The target is the plasmid stabilization system protein ParE from Capnocytophaga: METEYLVLWTAEAKIQYNDILLFWAENNNSPKYAISLNRQVETILDTLRYFPKIGTIYLEEKNIRRIVILRNFSMYYRIIEAEKEVQIITFVDNRSNPKKLKF

The starting binder is a nanobody (VHH): EVQLVESGGGLVQPGGSLTLSCAASGFTFSDSAMAWYRQAPGKKRELVAGIINVGYAYYMDSVKGRFTISRDNAKNSVYLQMNSLRAEDTAVYYCARLGRNRRTGKPFLHWGQGTLVTVSS

Co-folded model of the target and the binder:
Amino acid sequence: METEYLVLWTAEAKIQYNDILLFWAENNNSPKYAISLNRQVETILDTLRYFPKIGTIYLEEKNIRRIVILRNFSMYYRIIEAEKEVQIITFVDNRSNPKKLKF
Amino acid sequence: EVQLVESGGGLVQPGGSLTLSCAASGFTFSDSAMAWYRQAPGKKRELVAGIINVGYAYYMDSVKGRFTISRDNAKNSVYLQMNSLRAEDTAVYYCARLGRNRRTGKPFLHWGQGTLVTVSS
């Protein structure tokens, strides 16, 4: 029996993610890139349910990890072992002007 | 139909090496997360290593530094290079694919038939 984690978005990360999807659909005059990004993100969220430690350690004392997607996007997440939870806390486009990361 | 076929198991002495292979079909391999699990006699099946399509890999602590998971999307294959094998690595090794149930939308694991690895001292 495999341990399964509950994967949740913070409100802030969900807004960041939706804004990025909308930007790329509008910028390209096509939904294709945004659809590809979303499909990769959905696969990663499913993966985190079983393999929460697959991302690179980003800030160890806060148990924050990072996954880079399509070479250009970073998903930051925290593992809460006591609750068997993974929280998606930040989602950014690395090519944009750097956002101030607050953890 | 999803098919996962493991190969490369066998009898090996402690300190030896084996490469396991898993040939996959019946799904879009390049979009899938893949893993190796193992089950020793009398024990629960446990995660050994996992890999996603962008190359991130995860290992159980006891195999870190000895085992390497990799994938070849052109060949629809996932591999497990096992080095410095120990008696406690003896198990049936299963290839697994993370799938999604179309009716419920929930993820689940597809399993191969397994390949036996015996490390004999």

The site combines a helical stretch of ParE from Arg39 to Tyr50, a loop carrying Phe51, Ile54 and Gly55, strand residues including Arg66 to Val68, and Glu2 near the N terminus. Residues are numbered sequentially along each chain, not by an antibody scheme. All structures and effects on binding are computed, and none has been tested by experiment.

Trial 1 makes the change Y56R in CDR2 of the starting design, which has no reliably modeled binding mode and thus no assignable contacts for Tyr56. The change is predicted to be deleterious. The variant cannot be placed reliably either, so contacts do not explain the cost of exchanging an aromatic ring for a charge.

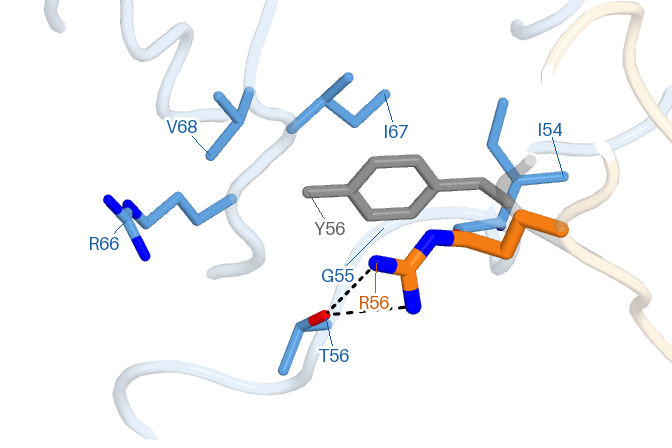
Y56R, with the old side chain in gray, the new one in orange and target residues, including Ile54, Gly55, Ile67 and Val68, in blue. Dashes in these pictures mark polar contacts in a single prediction; the text goes by what most predictions agree on, which may be fewer bonds.

Trial 2 shortens a CDR2 side chain with I52V, again with the original contacts unknown. The predicted effect is deleterious. The binding mode remains uncertain and offers no structural explanation, and the starting design stays the current lead.

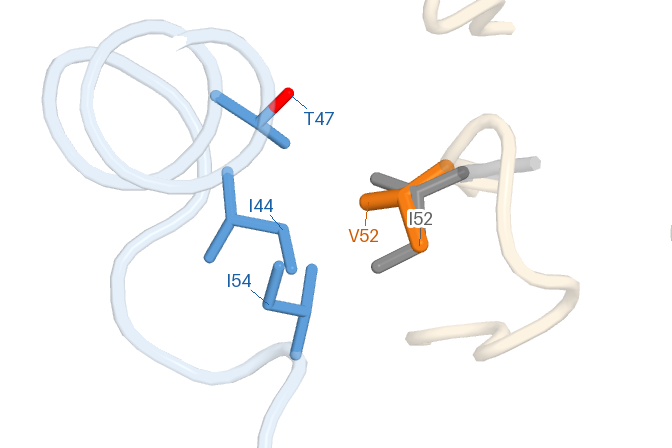
I52V beside target Ile44, Thr47 and Ile54.

Trial 3 introduces A57T in CDR2, where Ala57 likewise has no assigned partner. This change is predicted to be beneficial and is carried forward. The nanobody now adopts a defined pose, in which Thr57 only grazes target Ile54. So little contact hardly accounts for the gain, and the β-branched threonine may instead steady the local backbone.

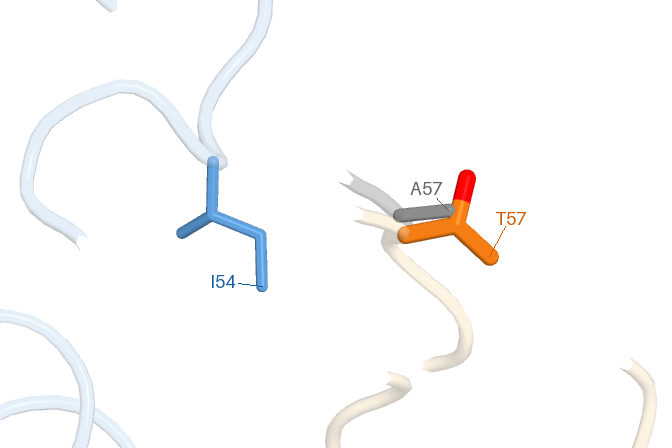
A57T beside target Ile54.

Trial 4 tests L98R in CDR3, where Leu98 rests against target Asp46. The prediction is neutral, and leucine is retained. Arg98 lies against target Phe51, while binder Pro107 loses its packing on Asp46 and Tyr50. Binder Arg100 gains a salt bridge to target Glu4 and contact with Asp46, but also approaches the positive Arg49. These gains and losses may cancel.

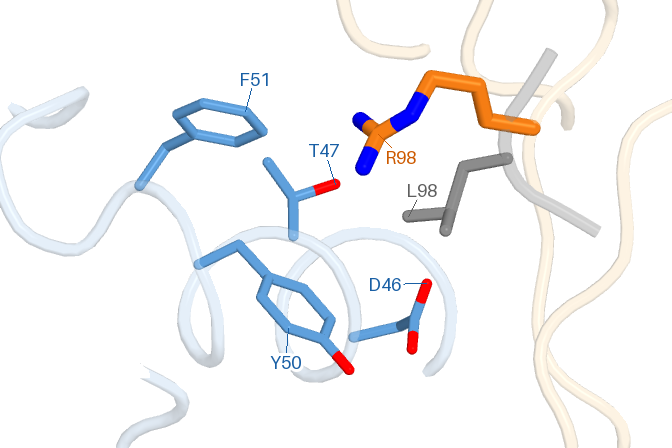
L98R with target Asp46, Thr47, Tyr50 and Phe51.

In trial 5, Y58F removes the hydroxyl from a CDR2 tyrosine that lies against target Phe51 and Ile54. The change is predicted to be strongly deleterious, and the complex loses its defined pose. Because the ring is preserved, the hydroxyl appears to matter, although the modeled contacts do not show why.

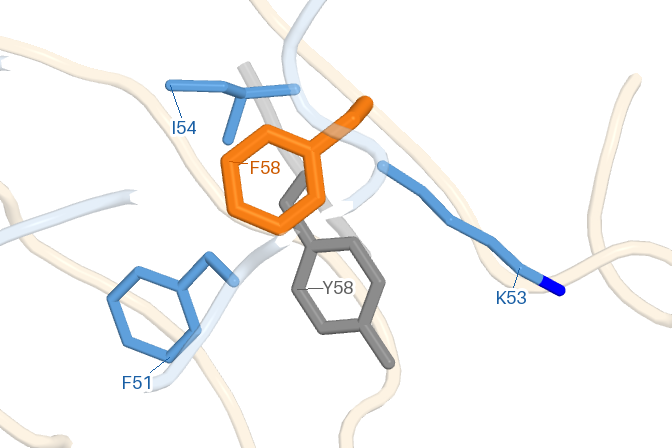
Y58F with target Phe51, Lys53 and Ile54.

Trial 6 makes L109T in CDR3, at a leucine that just brushes target Met1. It is predicted to be neutral and is not kept. Thr109 has no persistent partner, which suggests that the marginal contact is dispensable. Elsewhere, binder Leu98 and Pro107 lose packing on the target helix, while Arg100 meets target Asp46, close to the like-charged Arg49, and binder Arg102 meets target Glu42.

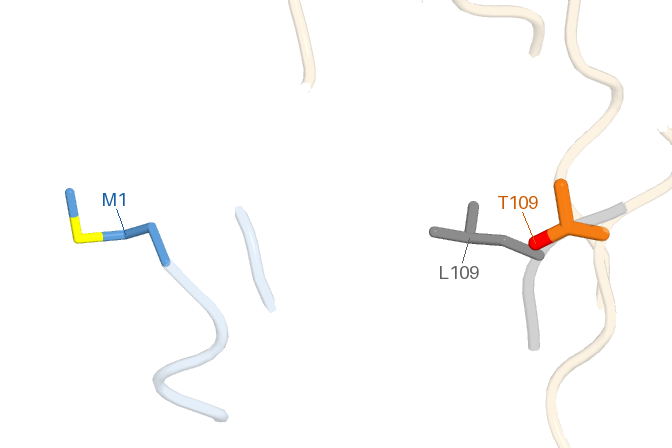
L109T beside target Met1.

Trial 7 combines D31W in CDR1 with Y56W in CDR2. Asp31 touches target Arg39 and hydrogen bonds through its backbone to Thr43. Binder Tyr56 sits against target Ile54, Gly55 and Ile67 and hydrogen bonds to the backbone of Val68. Together the changes are predicted to be strongly deleterious. No reliable pose remains, and since either bulky indole could disturb the fit, neither can be singled out.

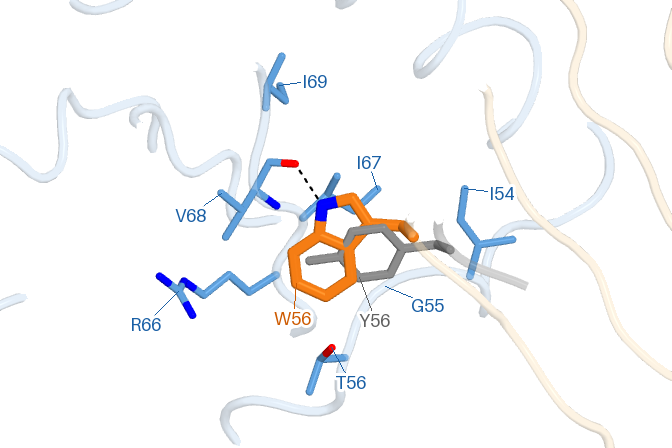
Y56W with target Ile54 to Thr56 and Arg66 to Ile69.

Trial 8 returns to CDR3 with L98V, replacing the leucine that contacts target Asp46. The change is predicted to be strongly beneficial, and the variant becomes the current lead. Although smaller, Val98 reaches target Asp46, Tyr50 and Phe51. Binder Ala33, Ala35 and Tyr37 gain contacts with target Thr47, Phe51 and Glu2, respectively, while binder Asn53 leaves target Thr43 and binder Val54 leaves Ile44 and Ile69. The compact valine probably lets the nanobody settle closer to the target's two aromatic rings.

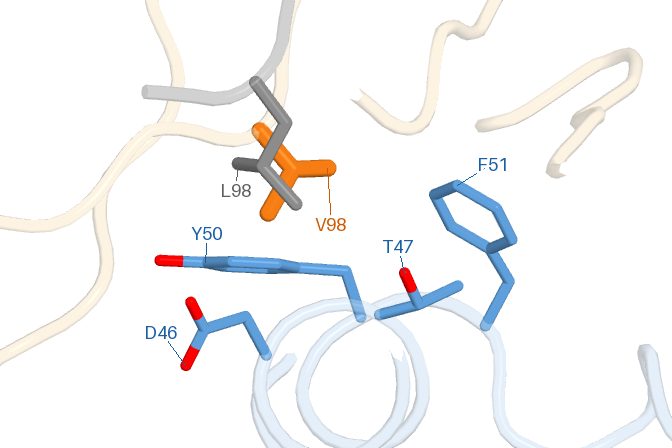
L98V with target Asp46, Thr47, Tyr50 and Phe51.

Trial 9 examines P107A in CDR3. Pro107 contacts target Asp46 and Arg49, and its backbone hydrogen bonds to Tyr50. The predicted effect is neutral, leaving the current lead in place. Ala107 keeps the hydrogen bond and touches target Asp46 and Tyr50, and binder Arg100 gains contact with Asp46. The proline ring thus seems unnecessary for presenting this stretch of backbone.

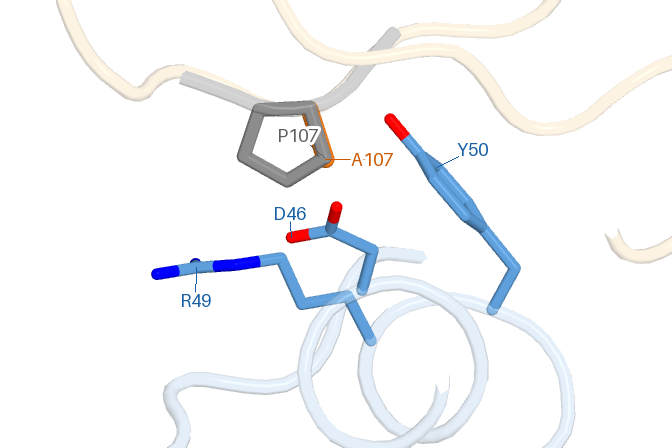
P107A with target Asp46, Arg49 and Tyr50.

Trial 10 pairs Y56F with R102N. Tyr56 supplies the hydrogen bond to target Val68, and Arg102 in CDR3 forms a salt bridge with target Glu42. The pair is predicted to be strongly deleterious. Phe56 lies against target Gly55, Ile67 and Val68 without the hydrogen bond, and Asn102 makes no lasting contact. Binder Arg100 also loses packing on target Glu42, although Tyr37 gains target Phe51. Losing two polar interactions is a plausible cause, but their shares cannot be separated.

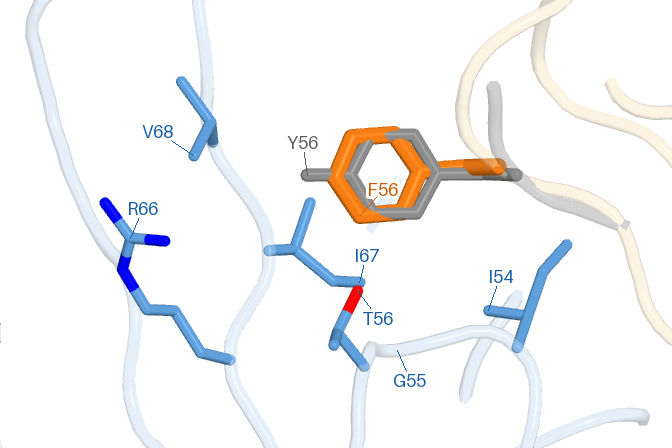
Y56F with target Ile54 to Thr56 and Arg66 to Val68.

Trial 11 combines A33Q in CDR1 with R102H, replacing the alanine against target Thr47 and the arginine paired with target Glu42. The prediction is strongly deleterious, and the nanobody can no longer be placed with confidence. Glutamine may crowd a space suited to a methyl group, or the shorter, mostly uncharged histidine may fail to sustain the salt bridge, or both.

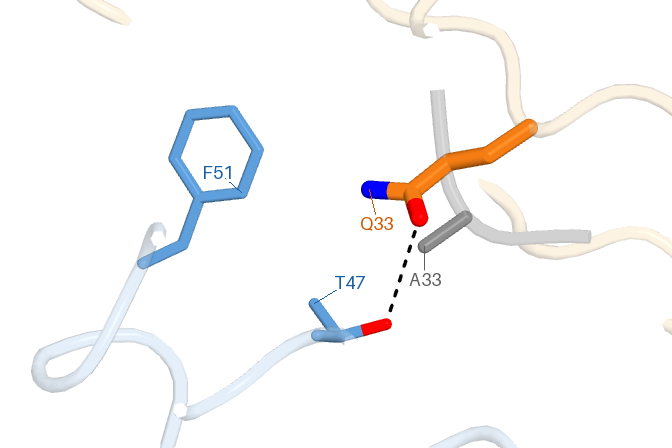
A33Q beside target Thr47 and Phe51.

Trial 12 makes two CDR2 changes, G50L and Y56V. Gly50 has only glancing contact with target Phe51 and Ile54, whereas Tyr56 spans the target's loop and strand. The combination is predicted to be strongly deleterious and yields no dependable binding mode. Leucine may be too large for the space at position 50, and valine has neither the reach nor the hydroxyl of tyrosine. Either could contribute.

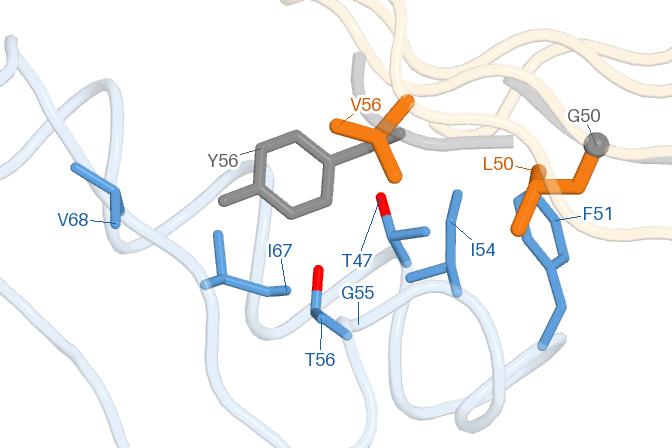
G50L and Y56V, superposed on the earlier design's pose, with target residues including Phe51, Ile54, Ile67 and Val68.

In trial 13, V98D replaces the valine that contacts target Asp46, Tyr50 and Phe51. This is predicted to be strongly deleterious, and the pose becomes undefined. Aspartate is close to valine in size, so charge is the likely problem: a carboxylate here would be partly shielded from water by aromatic rings and repelled by target Asp46.

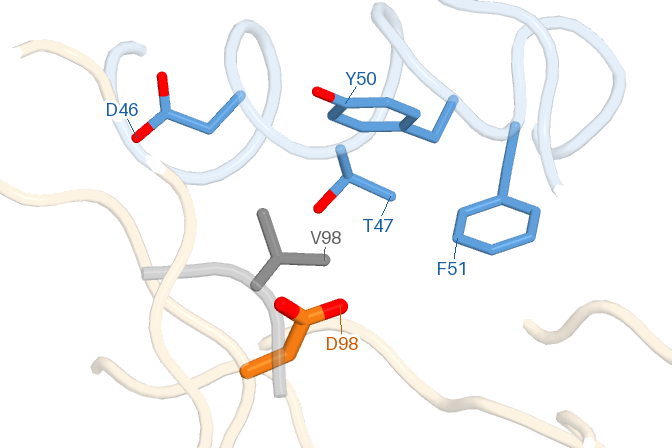
V98D with target Asp46, Thr47, Tyr50 and Phe51.

Trial 14 joins G55R in CDR2 with P107A. Binder Gly55 has no consistent target contact, while Pro107 touches target Asp46 and Arg49 and hydrogen bonds to Tyr50. The pair is predicted to be beneficial, and both changes enter the current lead. Arg55 rests on target Val68, despite the nearby positive charge of Arg66, and Ala107 retains the Asp46 contact and the backbone hydrogen bond. Binder Arg100 gains target Asp46, and Arg102 comes near the like-charged target Arg39. Since P107A alone is neutral in the same background, the gain probably depends on Arg55 extending the interface, possibly with help from the alanine.

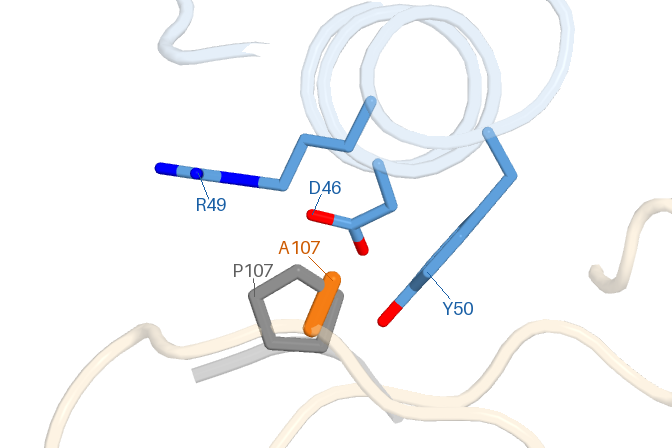
P107A with target Asp46, Arg49 and Tyr50.

Trial 15 tests Y56I, at the tyrosine that contacts target Ile54, Gly55 and Ile67 and bonds to the Val68 backbone. The predicted effect is strongly deleterious. Ile56 reaches only target Ile54. Binder Arg55 moves away from target Arg66 and Val68, and Tyr58 loses target Phe51, although binder Ile52 gains target Ile44. This single change suggests that the tyrosine anchors CDR2 to the target strand in a way that a shorter aliphatic group cannot.

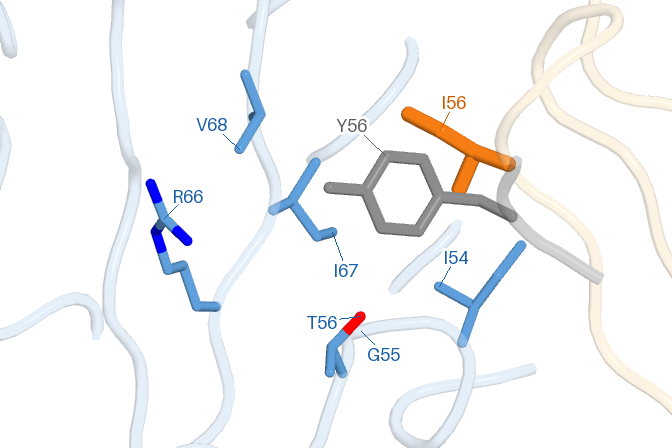
Y56I with target Ile54 to Thr56 and Arg66 to Val68.

Trial 16 combines R55D with V98L. Arg55 lies on target Val68 near Arg66, and Val98 contacts target Asp46, Tyr50 and Phe51. The changes are predicted to be strongly deleterious. Asp55 finds no stable partner, even though its charge complements Arg66, and Leu98 keeps Asp46 and Tyr50 but trades Phe51 for Thr47. Binder Tyr58 also loses Phe51, and Arg100 loses its hydrogen bond to the backbone of target Glu42. Trial 8 suggests that restoring leucine explains at least part of the cost, while the effect of R55D alone is unknown.

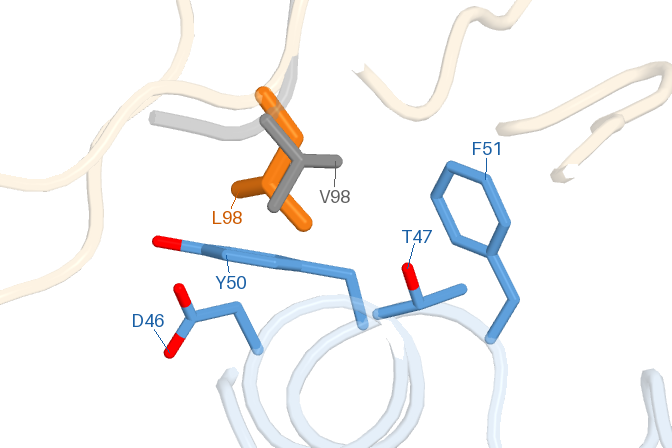
V98L with target Asp46, Thr47, Tyr50 and Phe51.

The best design overall is that of trial 14, which carries G55R, A57T, L98V and P107A: EVQLVESGGGLVQPGGSLTLSCAASGFTFSDSAMAWYRQAPGKKRELVAGIINVRYTYYMDSVKGRFTISRDNAKNSVYLQMNSLRAEDTAVYYCARVGRNRRTGKAFLHWGQGTLVTVSS

Its interface is modeled with confidence, and the four changes together are predicted to be strongly beneficial relative to the start.

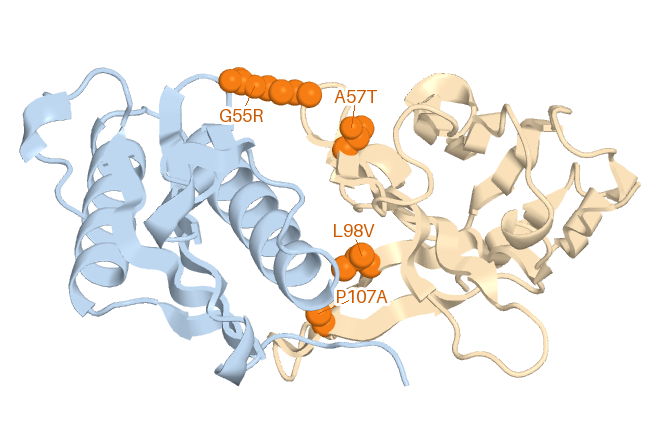
The whole final complex, with ParE in pale blue, the nanobody in pale orange and the side chains that differ from the start as orange spheres.

Against this target, the predictions favor a compact, nonpolar side chain at binder position 98, where valine fits against target Asp46, Tyr50 and Phe51 and fares better than leucine, arginine or aspartate. In CDR2 they favor tyrosine at 56, with its ring against the target loop and strand and its hydroxyl at the Val68 backbone, and tyrosine at 58, against target Phe51 and Ile54. Threonine is preferred to alanine at 57, and isoleucine to valine at 52. Arginine at 55 appears useful for its reach to target Val68.

The favored design also keeps small alanines at binder positions 33 and 35 against target Thr47 and Phe51, and pairs binder Arg100 and Arg102 with target Asp46 and Glu42, although no trial isolates these contributions. Binder position 107 accepts proline or alanine with its backbone hydrogen bond intact, and 109 tolerates threonine in the background tested. The predictions argue against a negative charge at 98 and against replacing Tyr56 or Tyr58. With less certainty, because the evidence comes from paired changes, they also disfavor added bulk at binder positions 31, 33 and 50 and the loss of Arg102.